Side-chain substitutions in a nanobody against a predicted ORF protein

The target is the product of a predicted open reading frame (ORF), possibly just one domain of it: MARYMREDLRNDLKGINEVAKERGKVTYLEAQGRNGYTGLDEYSSITNRCIRTIKCGTPKECLHAALEWAI

The starting binder is a 123-residue nanobody, numbered sequentially rather than by an antibody scheme: QVQLVETGGGLVQAGGSLRLSCAASGSTSSIFIYGWFRQAPGKEREFVATISPSFDSGYYADSVKGRFTISRDNGKNMVYLQMHSLKPEDTAIYYCAAFVGGDGSRGDYDFYWGQGTQVTVSS

The site lies mainly on two helical stretches of the target, Asn11 to Arg23 and Lys60 to Ala70. It mixes nonpolar residues such as Val19, Leu67 and the terminal Ile71 with charged ones such as Asp12, Glu18 and Lys60. All structures and binding effects described here are computed, and none has been measured. Each variant is compared with the parent sequence, the best design up to that point.

S57G+F111D gives a predicted loss. It removes a hydroxyl from the binder's CDR2 loop and replaces an aromatic ring in CDR3 with an acid. Neither this variant nor the starting design can be placed reliably on the target, so contacts cannot explain the result.

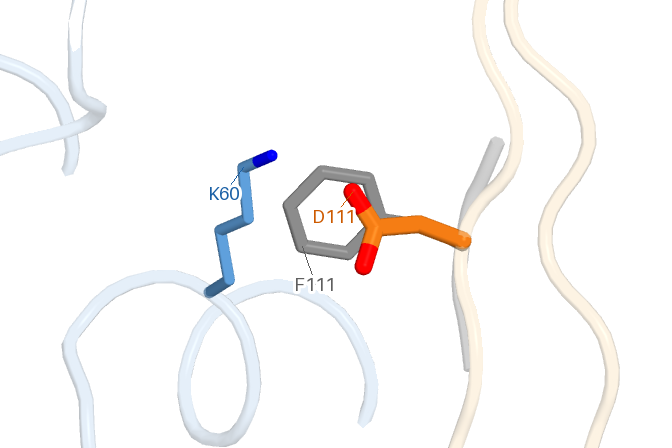
F111D near target Lys60, with the old binder overlaid on the new pose; in close-ups the old side chain is gray, the new one orange and target residues blue. In every panel, a dashed line is a polar contact in that particular model; only those that persist from model to model count as bonds in the text.

F99V, in CDR3, is disfavored by the calculation. A small branched side chain replaces a large ring, but the binding geometry remains uncertain. The starting design stays as the parent sequence.

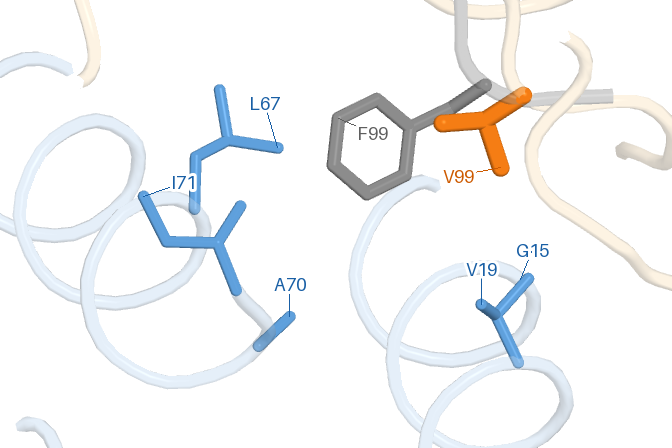
F99V with target Val19, Leu67, Ala70 and Ile71.

F111L comes out ahead in the prediction and is carried forward. The binder now has a defined position, with its Leu111 resting against target Arg23 and Ile71. Leucine may fit between the isoleucine and the hydrocarbon stem of the arginine more easily than a rigid ring, although there are no dependable Phe111 contacts for comparison.

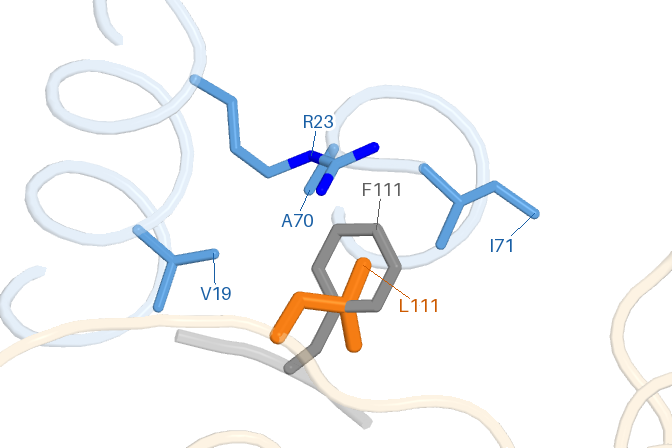
F111L with target Val19, Arg23, Ala70 and Ile71.

F99L brings a predicted loss. In the parent sequence, binder Phe99 spans target Ile16, Val19, Leu67 and Ala70, a nonpolar patch shared by both helices. With leucine, the complex is no longer well defined. Since valine also fell behind here, this position seems to need the breadth of the ring as well as its hydrophobicity.

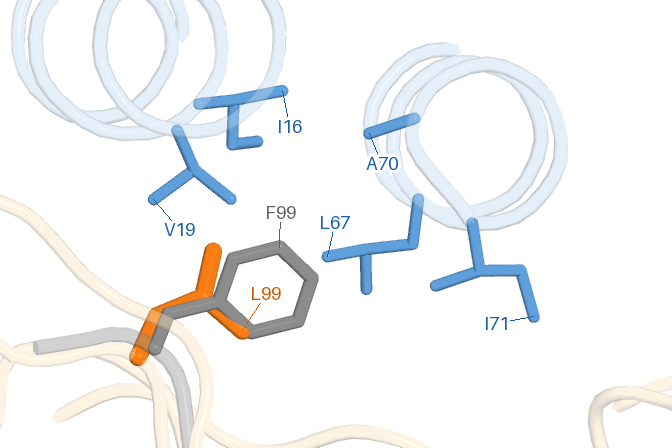
F99L with target Ile16, Val19, Leu67, Ala70 and Ile71.

I33R+D110E is strongly disfavored by the calculation. Binder Ile33, in CDR1, lies against target Asp12 and Leu67, while binder Asp110 only grazes target Val19, Glu22 and Arg23. The variant has no reliable placement. A long, charged arginine may be hard to accommodate beside Leu67, but its effect cannot be separated from that of the longer acid.

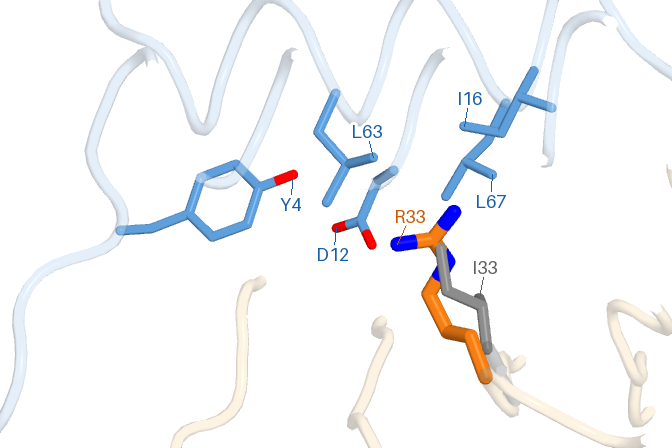
I33R overlaid on the earlier design's pose, with target Asp12, Ile16, Leu63 and Leu67.

Y109R yields a predicted gain and enters the parent sequence. Binder Tyr109 lay against target Gly15, Glu18 and Val19, whereas arginine concentrates on Glu18 and forms a salt bridge with it. This pairing of opposite charges is the likely benefit. Contacts also shift elsewhere: binder Phe32 moves from target Val19 to Asp12, and binder Ile33 and Ser54 pick up target Leu63 and Tyr4, respectively. In the binder's framework, Arg45 leaves target Ile71 and Phe47 leaves target Leu67.

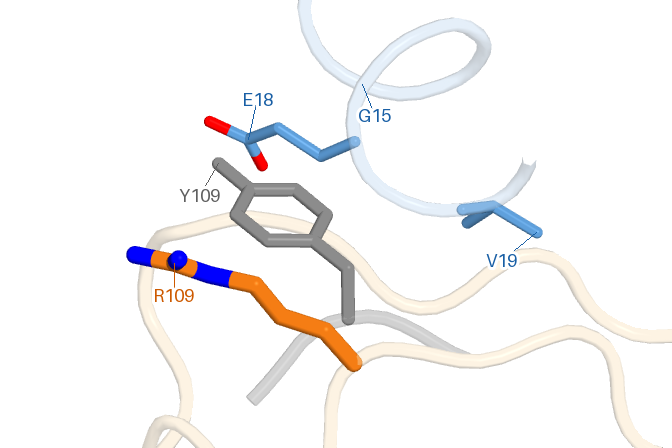
Y109R with target Gly15, Glu18 and Val19.

D103P+R106G is favored by the calculation, and both substitutions are kept. Neither CDR3 position makes lasting contact with the target before or after, so the contacts offer no explanation. Proline restricts the backbone and glycine permits unusual turns, so the pair might help by shaping the loop.

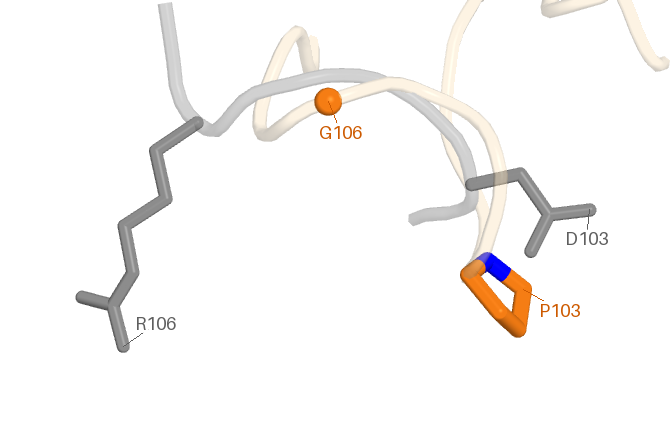
D103P+R106G, with no target residue near enough to be drawn.

R109F produces a large predicted loss. The phenylalanine touches target Glu18 and Val19 but cannot form the salt bridge that arginine made with Glu18. Binder Phe32, Phe55 and Phe99 also lose their respective contacts with target Asp12, Lys60 and Ala70. Nonpolar packing appears to be a poor replacement for the charge pair.

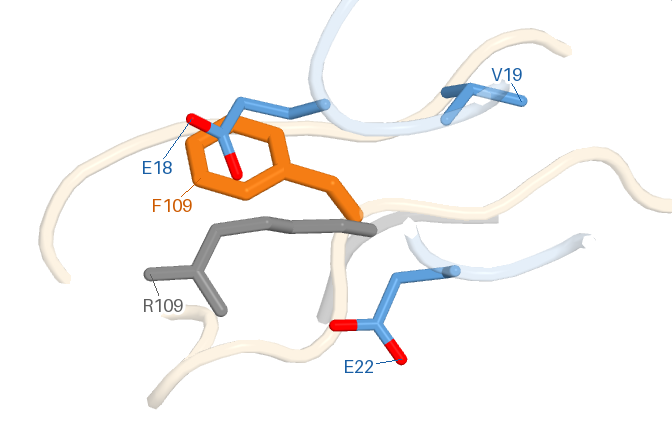
R109F with target Glu18, Val19 and Glu22.

G58S+V100A comes out far behind in the prediction. Binder Gly58 only brushes target Lys60, as binder Val100 does target Val19, yet the variant has no settled binding geometry. Such marginal contacts do not explain the result. Either residue might instead support the shape of its loop.

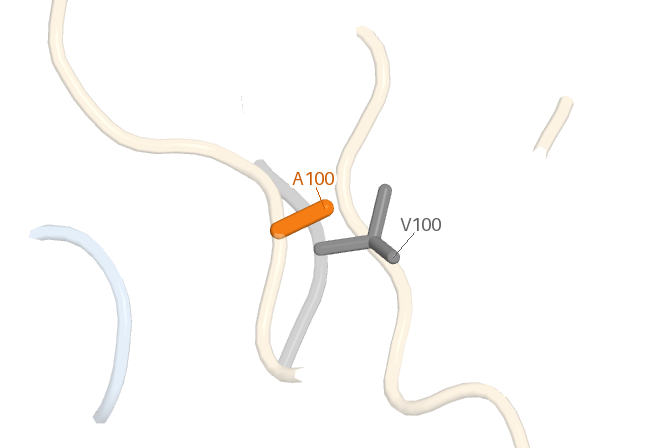
V100A, with no target residue near enough to be drawn.

For I33A+R109F, the outcome is a large predicted loss. In the parent sequence, binder Ile33 contacts target Asp12, Leu63 and Leu67, and binder Arg109 pairs with target Glu18. The variant cannot be positioned with confidence. Alanine would cover less of the two leucines, but R109F was already very costly alone, so the effect of I33A is unknown.

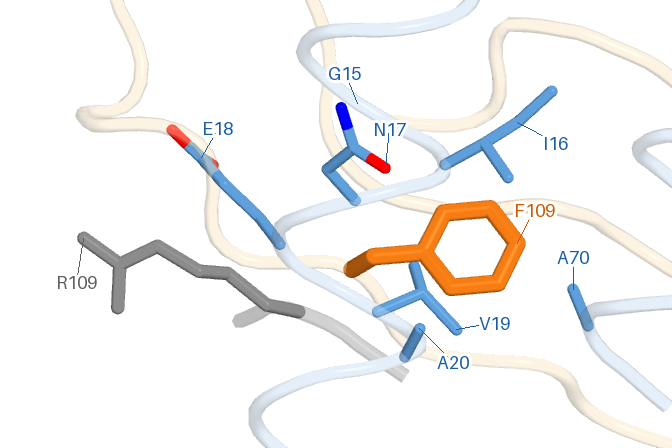
R109F overlaid on the earlier design's pose, with target residues including Gly15, Glu18 and Val19.

The calculation strongly disfavors S57V+Y59R. Binder Ser57 hydrogen-bonds to target Lys60, and binder Tyr59 lies across target Lys60, Glu61 and His64, whereas the variant's contacts are uncertain. Valine has no hydroxyl to offer, and arginine would bring positive charge near the lysine. Either could contribute.

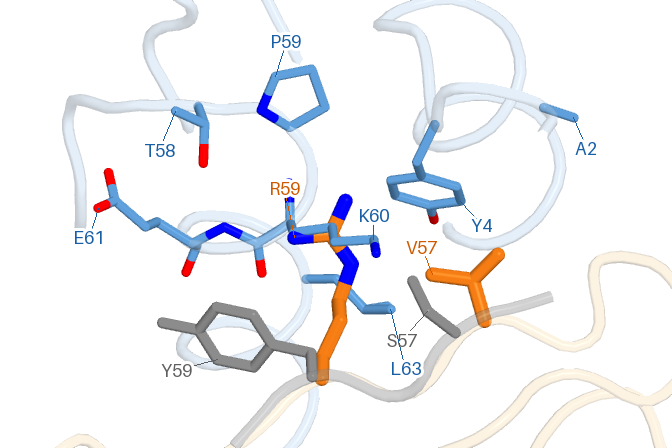
S57V+Y59R overlaid on the earlier design's pose, with target Tyr4, Lys60, Glu61 and Leu63.

Y59N+R109D falls far behind the parent sequence in the prediction. Binder Asn59 still reaches target Lys60 and His64 and adds a hydrogen bond to Lys60, but gives up the tyrosine's contact with Glu61. Binder Asp109 sets a negative charge beside target Glu18, probably turning attraction into repulsion. Binder Phe55 also trades target Lys60 and Leu63 for Asp8, and binder Phe99 leaves target Ala70. The charge reversal is a plausible cause, though it is not tested alone.

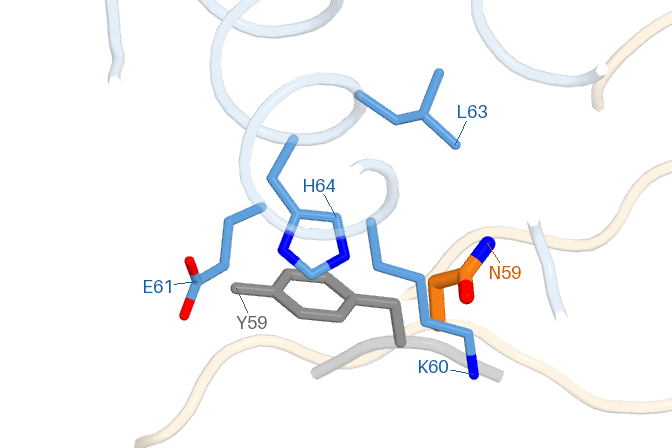
Y59N with target Lys60, Glu61, Leu63 and His64.

F99L+G102Y leads to a large predicted loss. Binder Phe99 sits against target Val19, Leu67 and Ala70, while binder Gly102 just reaches target Glu18. No dependable arrangement emerges for the variant. F99L was disfavored on an earlier parent sequence, and a bulky tyrosine in place of glycine may add crowding or loop strain.

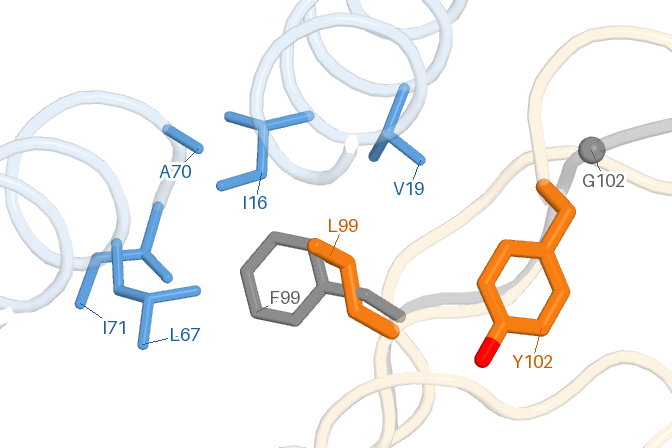
F99L+G102Y with target Ile16, Val19, Leu67, Ala70 and Ile71.

G101R+L111I comes out ahead in the prediction and becomes the parent sequence. Binder Gly101 had no persistent target contact, but arginine reaches over target Gly15, hydrogen-bonds to the backbone of Asn11 and forms a salt bridge with Glu18. Binder Ile111 keeps the leucine's contacts with target Arg23 and Ile71 and adds Val19 and Ala70, both of which binder Phe99 gives up. Binder Arg109 retains its salt bridge while its packing shifts from target Glu18 to Glu22. Both substitutions add plausible interactions, and neither can be credited alone.

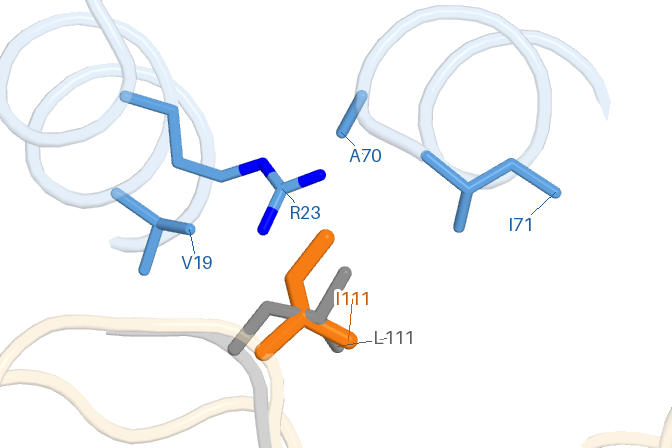
L111I with target Val19, Arg23, Ala70 and Ile71.

G58A is heavily disfavored by the calculation. Binder Gly58 makes only glancing contact with target Lys60, yet adding a methyl group leaves the binder without a clear placement. Serine here was also part of a large loss, which suggests that CDR2 needs the small size or backbone freedom of glycine.

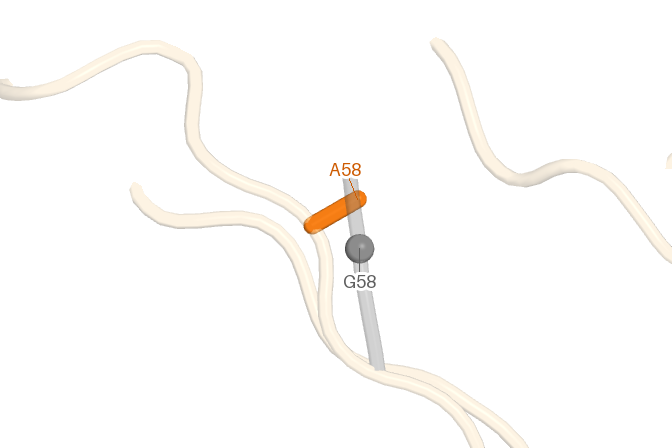
G58A, with no target residue near enough to be drawn.

R109F, now made with binder Arg101 present, gives a large predicted loss. It removes a side chain that pairs with target Glu18 and rests on Glu22, and the variant's binding geometry is uncertain. Another arginine directed at Glu18 apparently does not make binder Arg109 dispensable.

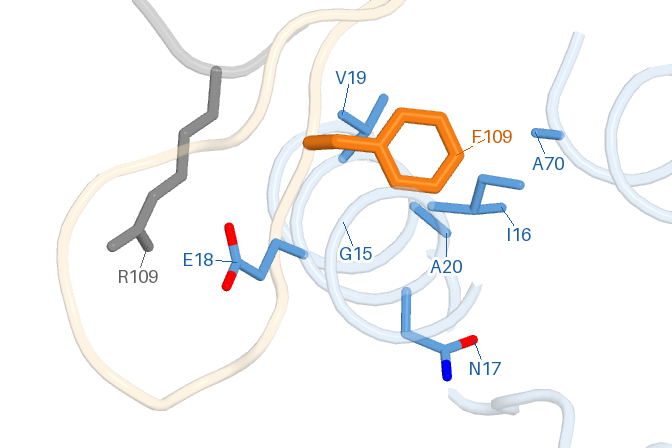
R109F overlaid on the earlier design's pose, with target Gly15, Glu18, Val19 and their neighbors.

The best design carries G101R+D103P+R106G+Y109R+F111I relative to the start, all in CDR3. It comes out far ahead of the starting design in the prediction, with moderate confidence in the modelled interface.

Its sequence is: QVQLVETGGGLVQAGGSLRLSCAASGSTSSIFIYGWFRQAPGKEREFVATISPSFDSGYYADSVKGRFTISRDNGKNMVYLQMHSLKPEDTAIYYCAAFVRGPGSGGDRDIYWGQGTQVTVSS

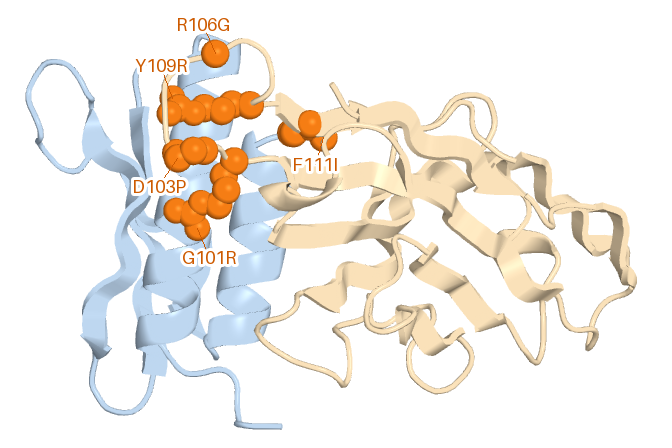
The whole final complex, with the target pale blue, the binder pale orange and side chains that differ from the start as orange spheres.

Against this target, the predictions favor nonpolar coverage of both helices together with positive charge facing target Glu18. Arginine at binder position 109 has the clearest support, and binder Arg101 joins it in the final model, while binder Asp110 pairs with target Arg23. Binder position 111 is best served by leucine or isoleucine against target Arg23 and Ile71, whereas position 99 favors phenylalanine against target Leu67.

The rest of the modelled interface is less directly tested. Binder Phe32 and Ile33 cover the surface around target Asp12, and binder Phe55, Ser57 and Tyr59 offer rings and a hydrogen bond around target Lys60. In the binder's framework, Phe37 and Trp113 meet target Ile71, and Phe47 meets target His64. The predictions also favor keeping binder Gly58 and the pair Pro103 and Gly106, perhaps for loop shape.

On the binder, they argue against an aromatic residue at 109, a smaller aliphatic one at 99 and added bulk at 58. With less certainty, because these substitutions came in pairs, they also disfavor an acid at 109 or 111 and arginine at 33 or 59.